Client: My target is an AraC effector-binding domain-containing protein from Serratia, possibly just one domain of it. Its sequence is: MFNVNITKLAPMRIIGLPHTGTYGEINRTFTELYQLVTSRQLFRPGILGVAIYYDDPDVTPVEKLRAFAAISAPTDVTAETPLVEQFTPGGDHAVLVFQGPYVGLHDAYKWLFETWLLESGRTMGNAPPYEVYLNDPSNTSPPDLLTEIRVPLAEA

My starting design is a 67-residue minibinder: SMTRKEIFKRMDELKDEFEARYGEENFSMEKVAEIRDKNPDSEEAKELAAAWQEMMDEFIYLRALLR

Modelled complex:
Amino acid sequence: MFNVNITKLAPMRIIGLPHTGTYGEINRTFTELYQLVTSRQLFRPGILGVAIYYDDPDVTPVEKLRAFAAISAPTDVTAETPLVEQFTPGGDHAVLVFQGPYVGLHDAYKWLFETWLLESGRTMGNAPPYEVYLNDPSNTSPPDLLTEIRVPLAEA
Amino acid sequence: SMTRKEIFKRMDELKDEFEARYGEENFSMEKVAEIRDKNPDSEEAKELAAAWQEMMDEFIYLRALLR
């Protein structure tokens, strides 16, 4: 159903805003992020959106859940407060490139975890999965949206 | 704590519940937005848009459980 590749990725520099609380409200944090990026003139060609969800909601109280709403950023973009610099992990990842409306991500995650990961013989690493948004919903129609689901893998 | 199978079963249930209440043709952000934009004073259109947003928020919560 979906194409998944194992890719050895370098750490990617990202700059963003921490999000605390229910993950469903991360869009508000992205809105704040893009307002800062615009007002500080930080946009560069090839900027990608990134979302990372750090905590397991089953064992972390909702008010303490942490996520990160970010953009990829080259070294000439400075992360002044409230922006925070982080890096995505390096190493092997399962990478699924999904094309379509964001609601379709649930089918992509299901295939990735219930089919591909089991058949691969690989296990997840310690870092959480993260999403990389390859184009911008403000100027891309939903059928043409491109999202990478990136799952860090344990060493083989 | 939910297993991966339980997480994905819940995602399927969310889709099924939305489609049962609002119709398969409305399981689309594009369609929900079109209805909202063409019917800004409609209580049915407002309810549909709110239900869509609630479903999308729960999908984000569920996929964050995948560890």

How does it sit on the target?

Consultant: The binder has three helices, but it finds no reliable placement on the target. Structures and outcomes alike are computed here, with no laboratory measurement behind them. Each round makes a change to the binder and is compared with the baseline, meaning the best design so far.

Client: How would you categorise A64->S: affinity-enhancing, affinity-reducing or affinity-neutral?

Consultant: Affinity-reducing, by prediction. Serine adds a polar hydroxyl to a small side chain in helix 3 and generally favours helices less than alanine. Neither version has a dependable pose, so contacts cannot explain the loss.

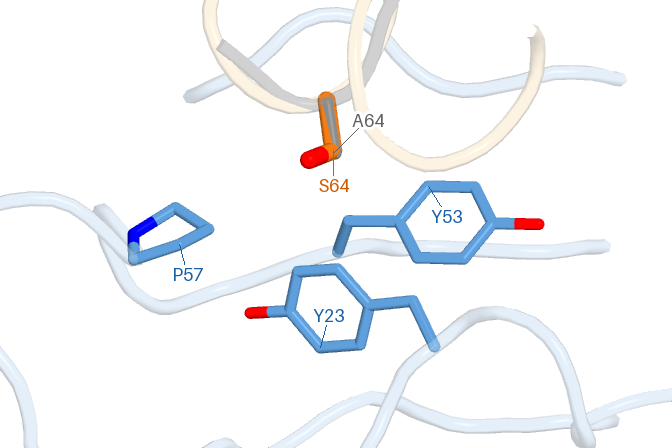
Binder change A64->S, with the old side chain in gray, the new one in orange, and target Y23, Y53 and P57 in blue. Each close-up shows one of several predicted models, with close polar atoms joined by dashes; the text counts only contacts that most of the models share.

Client: Suppose A64->R were present. Would this become a poorer binder?

Consultant: Yes, a poorer one is predicted. Arginine is long and positively charged, and the placement remains uncertain. Together with serine, it suggests that this position prefers something small and nonpolar.

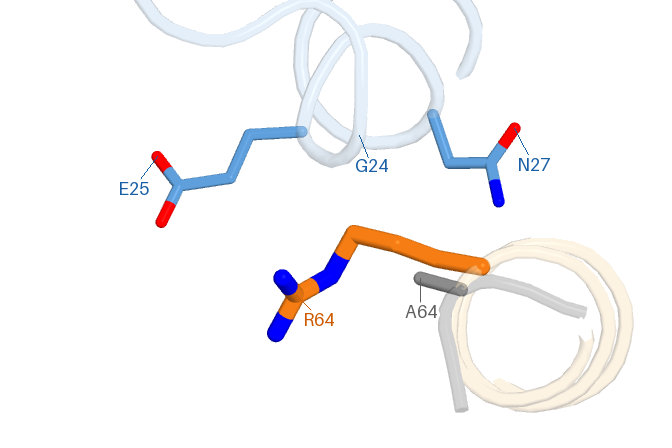
A64->R with target G24, E25 and N27, the old binder laid onto the new pose.

Client: Would the M56->F variant bind better or worse than the baseline?

Consultant: Worse, as modelled. A flexible side chain in helix 3 becomes a rigid aromatic ring. Both are hydrophobic, so shape may matter, but there are no trustworthy contacts to confirm that.

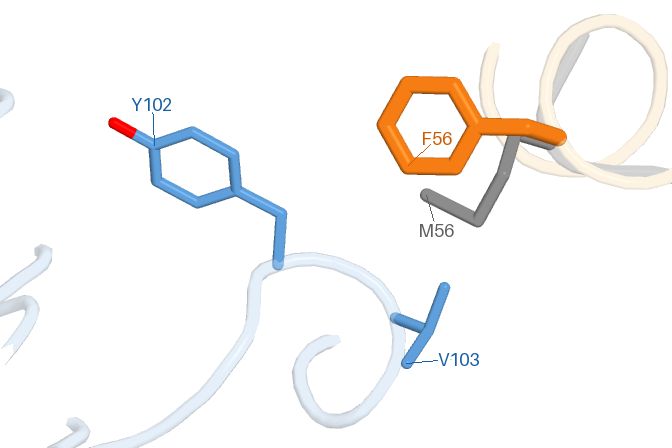
M56->F with target Y102 and V103.

Client: Should I expect R63->Y to leave binding intact, or alter it?

Consultant: Expect it to alter binding for the worse. Helix 3 gives up a positive charge for an aromatic ring. With neither design settled on the target, I cannot tie the result to a contact.

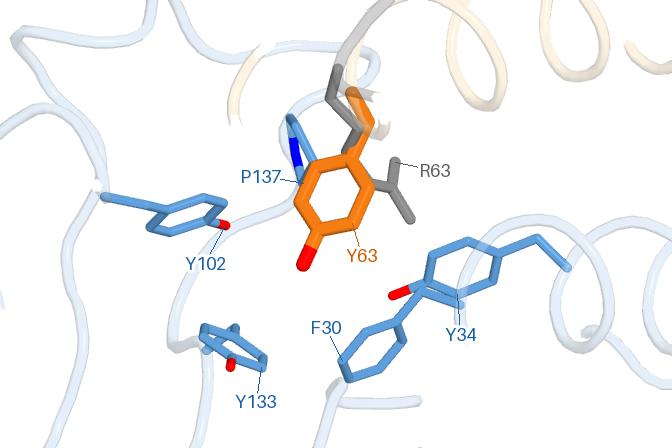
R63->Y with target F30, Y34, Y102, Y133 and P137, the old binder laid onto the new pose.

Client: Does E30->L count as enhancing, reducing or neutral for affinity?

Consultant: Reducing, in the prediction. Leucine replaces an acidic side chain in helix 2 with a hydrophobic one. The pose is still unresolved, leaving the cause open, and the starting design remains the baseline.

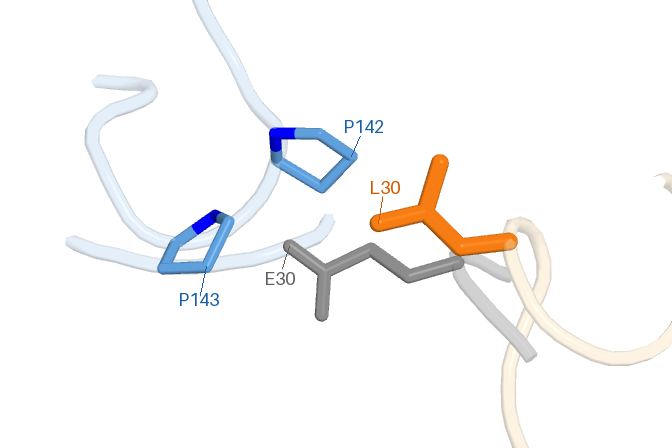
E30->L with target P142 and P143.

Client: If F27->Y were present, would the binder be poorer?

Consultant: No, it is predicted to be better. The design now takes a credible pose, with binder Y27, in the loop between the first two helices, resting against target V103. Tyrosine keeps a ring suited to valine's nonpolar surface and adds a hydroxyl. No hydrogen bond appears for that hydroxyl, so the gain is only partly explained. F27->Y is carried forward.

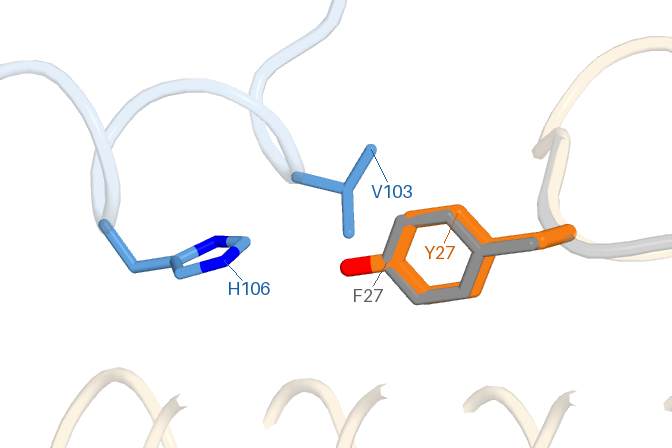
F27->Y with target V103 and H106.

Client: Would E30->M bind better or worse than this new baseline?

Consultant: Worse, by prediction. Binder E30 lies against target P142, and with methionine the design loses its defined placement. A hydrophobic side chain might seem a natural partner for proline, but that contact alone does not account for the result.

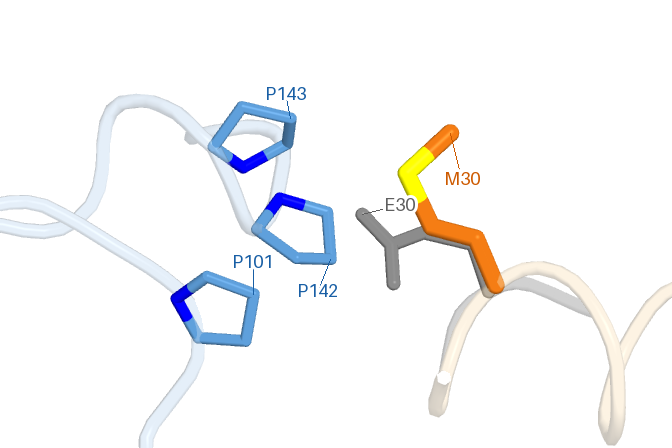
E30->M with target P101, P142 and P143.

Client: Would L66->Y leave binding intact, or shift it?

Consultant: Shift it, with a large predicted loss. Binder L66, just past helix 3, nestles against target Y109 and F113. With tyrosine there is no reliable pose. Those two rings probably suit a compact aliphatic partner better than a larger ring with a polar tip.

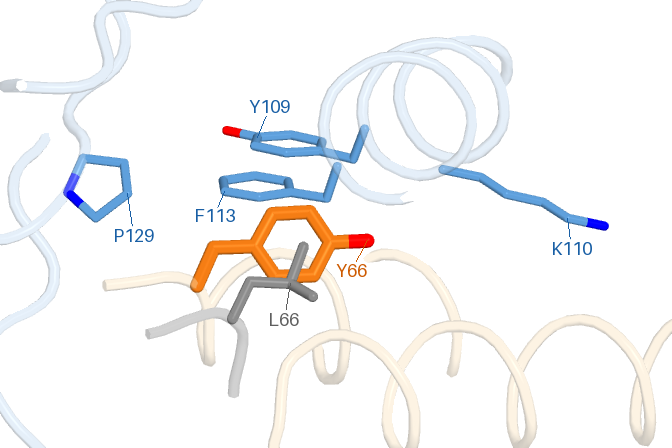
L66->Y with target Y109, K110, F113 and P129.

Client: Which category fits E30->Y: enhancing, reducing or neutral?

Consultant: Strongly affinity-reducing, as computed. The baseline has E30 against target P142, whereas the tyrosine variant cannot be placed with confidence. Leucine, methionine and tyrosine all remove a charge and add nonpolar surface, though the contacts do not show why that would cost anything in these designs.

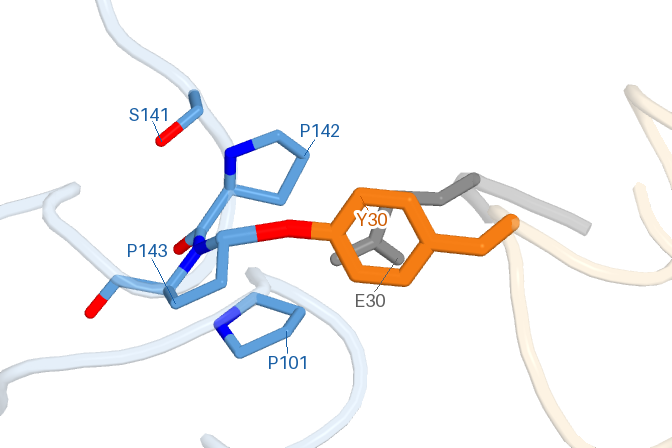
E30->Y with target P101, S141, P142 and P143.

Client: Suppose the binder carried M56->L. Would it be poorer?

Consultant: Yes, poorer in the prediction. Binder M56 sits against target Y102 and V103, and leucine leaves the pose uncertain. Since phenylalanine also lost ground, hydrophobicity alone seems insufficient. Methionine's unbranched, flexible chain may fit this patch more easily.

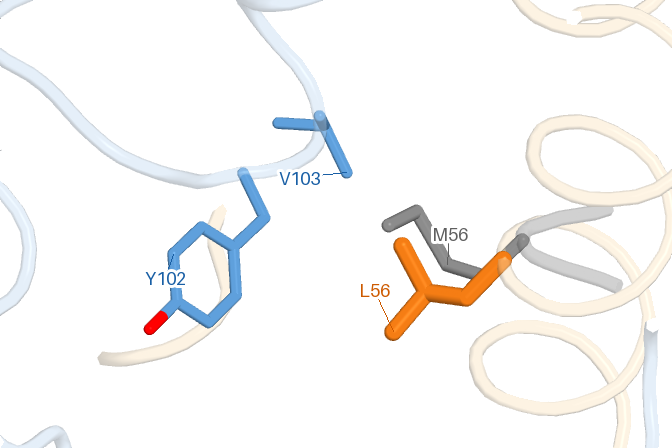
M56->L with target Y102 and V103.

Client: Would the K15->E variant do better or worse than the baseline?

Consultant: Better, as modelled. In helix 1, binder K15 only grazes target H106, while E15 forms a hydrogen bond to it. A carboxylate is a good acceptor for a histidine NH, which plausibly outweighs bringing a negative charge near target D107. K15->E joins F27->Y in the baseline.

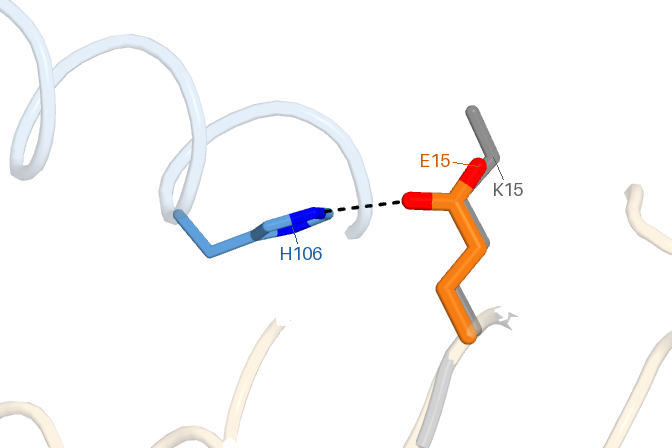
K15->E with target H106.

Client: Should I expect binding to stay the same with Y61->E, or to move?

Consultant: Expect it to move sharply for the worse. Binder Y61, in helix 3, leans on target P57 and hydrogen-bonds to target D58. The glutamate variant has no settled placement. Losing the ring against proline and putting an acid near aspartate could both contribute.

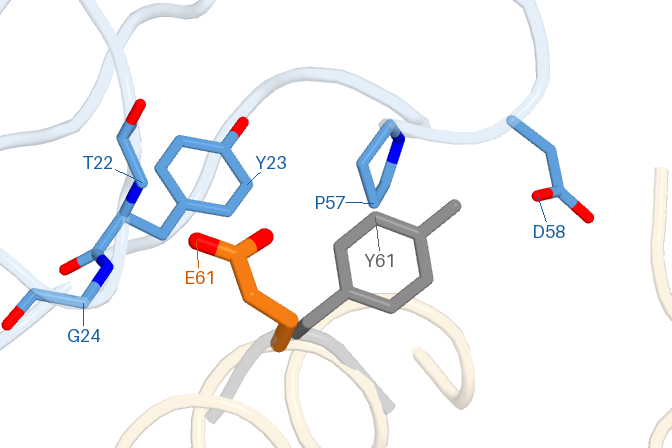
Y61->E with target T22, Y23, G24, P57 and D58, the variant laid onto the earlier design's pose.

Client: Is S1->T enhancing, reducing or neutral?

Consultant: Affinity-neutral, by prediction. At the binder's N-terminus, S1 contacts target D58, while threonine just brushes target D58 and V59. A chain end probably has room for the extra methyl group without profiting from it. The baseline keeps serine.

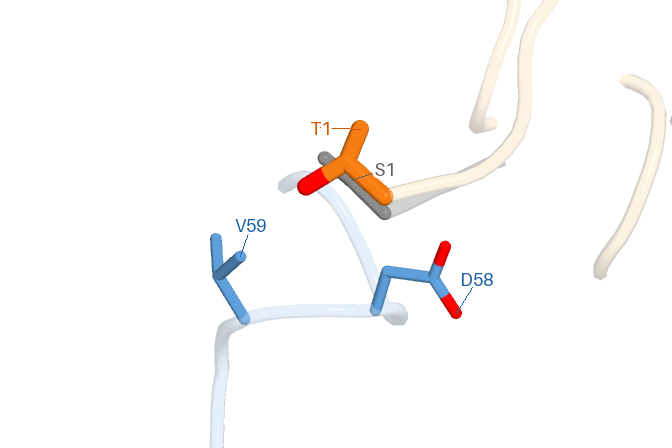
S1->T with target D58 and V59.

Client: Suppose L65->M were present. Would binding be poorer?

Consultant: No, it is predicted to be far better. Binder L65, at the end of helix 3, touches target P57 and D58; methionine keeps both and also reaches target D56. Its longer, more pliable chain may follow this loop more closely. Elsewhere, binder Y61 loses its hydrogen bond to target D58, and binder R67 loses contact with target D55, so neither interaction seems essential. L65->M enters the baseline.

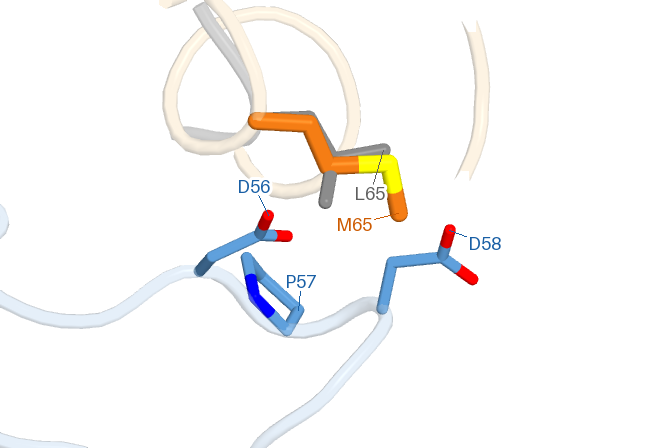
L65->M with target D56, P57 and D58.

Client: Would F8->W bind better or worse than that baseline?

Consultant: Far worse, as computed. Binder F8, in helix 1, fits against Y109, K110, F113 and E114 on a target helix. Tryptophan leaves no dependable pose. I infer that a site already closely surrounding one ring struggles to hold a larger, fused pair.

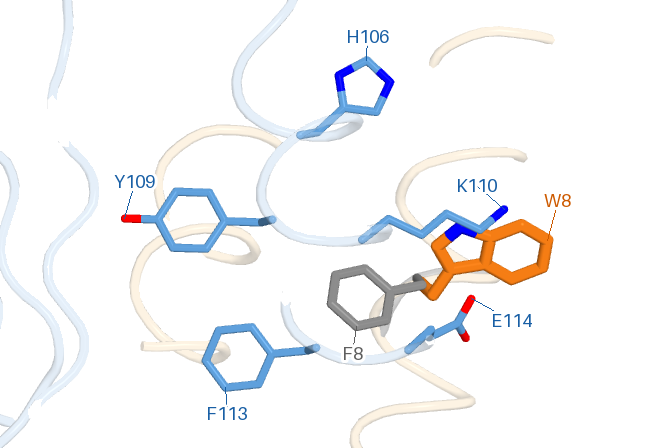
F8->W with target H106, Y109, K110, F113 and E114, the variant laid onto the earlier design's pose.

Client: Should A64->L leave binding intact, or alter it?

Consultant: Alter it, and the prediction is much worse. Binder A64 tucks against target Y23, Y53 and P57, and with leucine the placement becomes uncertain. Leucine is nonpolar too, so crowding is the likely problem. Alongside serine and arginine, it points to a snug site suited to a methyl group.

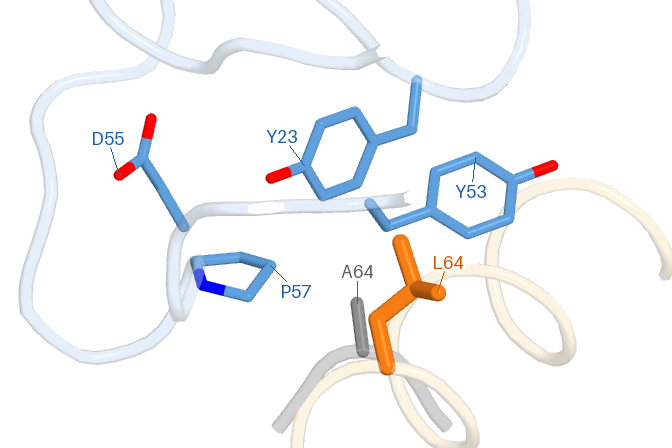
A64->L with target Y23, Y53, D55 and P57, the variant laid onto the earlier design's pose.

Client: How would you categorise E30->M on the current baseline?

Consultant: Affinity-neutral in this prediction. Methionine meets target P142, as glutamate does. Binder F59 gains a contact with target V103, while binder R67 loses one with target D56. The same change was harmful earlier, so the improved interface may now tolerate it. The baseline retains E30.

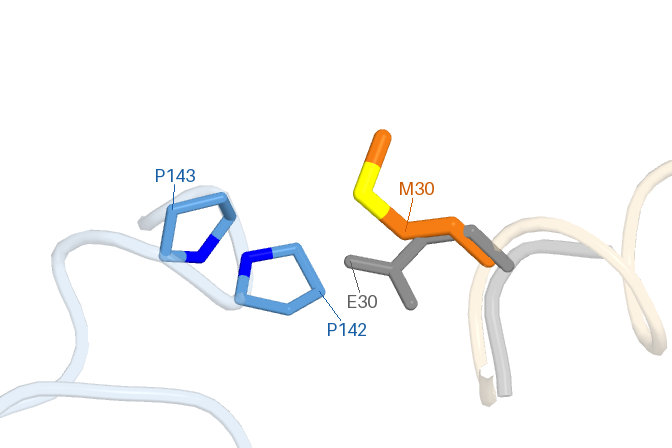
E30->M with target P142 and P143.

Client: With I60->Y in place, would this be a poorer binder?

Consultant: Yes, a far poorer one is expected. Binder I60, in helix 3, presses against target Y23 and Y53, and the variant has no convincing placement. Another aromatic ring may simply be too bulky beside those tyrosines.

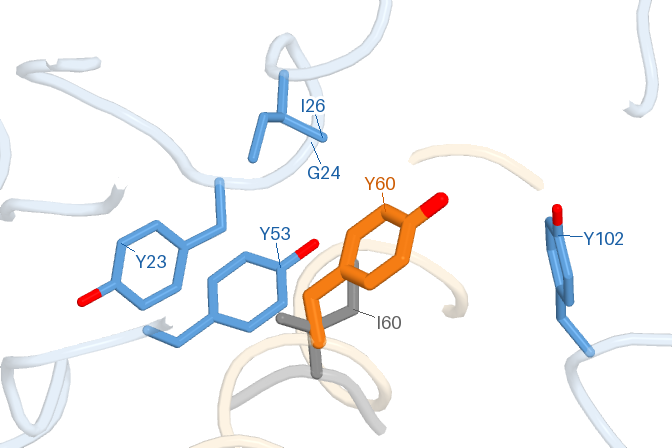
I60->Y with target Y23, G24, I26, Y53 and Y102.

Client: Would I60->T bind better or worse than the baseline?

Consultant: Neither; it is predicted to be about the same. Threonine keeps the contact with target Y53 and loses the one with target Y23. Like isoleucine, it branches close to the backbone. Set against the tyrosine result, this suggests that compactness matters more here than being wholly nonpolar. I60 stays.

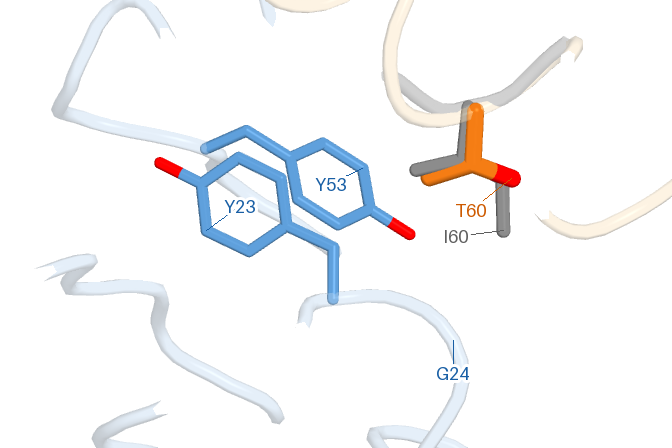
I60->T with target Y23, G24 and Y53.

Client: Which design comes out best overall?

Consultant: The one carrying K15->E/F27->Y/L65->M. It is predicted to bind far better than the start, and its modelled interface is confident. Its sequence is: SMTRKEIFKRMDELEDEFEARYGEENYSMEKVAEIRDKNPDSEEAKELAAAWQEMMDEFIYLRAMLR

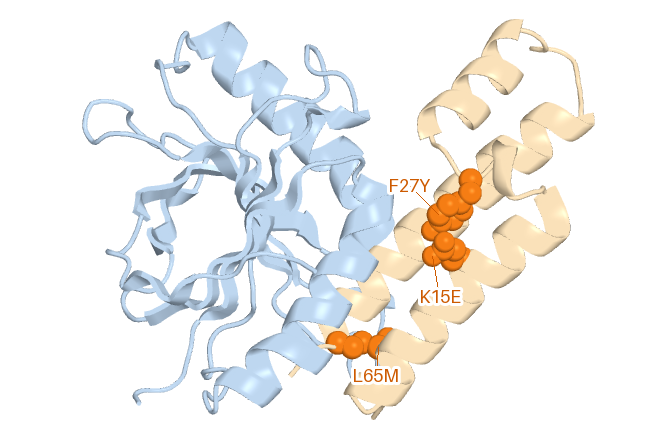
The whole final complex, with the target in pale blue, the binder in pale orange and the side chains of K15->E/F27->Y/L65->M as orange spheres.

Client: What does this target want from a binder?

Consultant: The predictions favour closely sized side chains on two main surfaces. One is the helical stretch from target Y102 to E114. Binder F8 and L66 share target Y109 and F113, where phenylalanine and leucine are preferred over the larger replacements tried. Flexible M56 covers target Y102 and V103, and binder Y27 and W52 also meet that valine.

Polar partners accompany this packing. An acceptor at binder position 15 is favoured for target H106. Binder D12 forms a salt bridge with target K110, though no round tests it, and binder R63 forms one with target E131, which argues for keeping its positive charge.

The other surface comprises target Y23, Y53 and the loop from D56 to D58. Here the predictions favour a compact, branched residue at binder position 60, alanine at 64, an aromatic ring at 61 and methionine at 65.

They disfavour extra bulk at binder positions 8, 60, 64 and 66, serine at 64, leucine or phenylalanine at 56, and an acid at 61 beside the target's acidic loop. Hydrophobic replacements at binder position 30 bring no predicted gain and can do harm.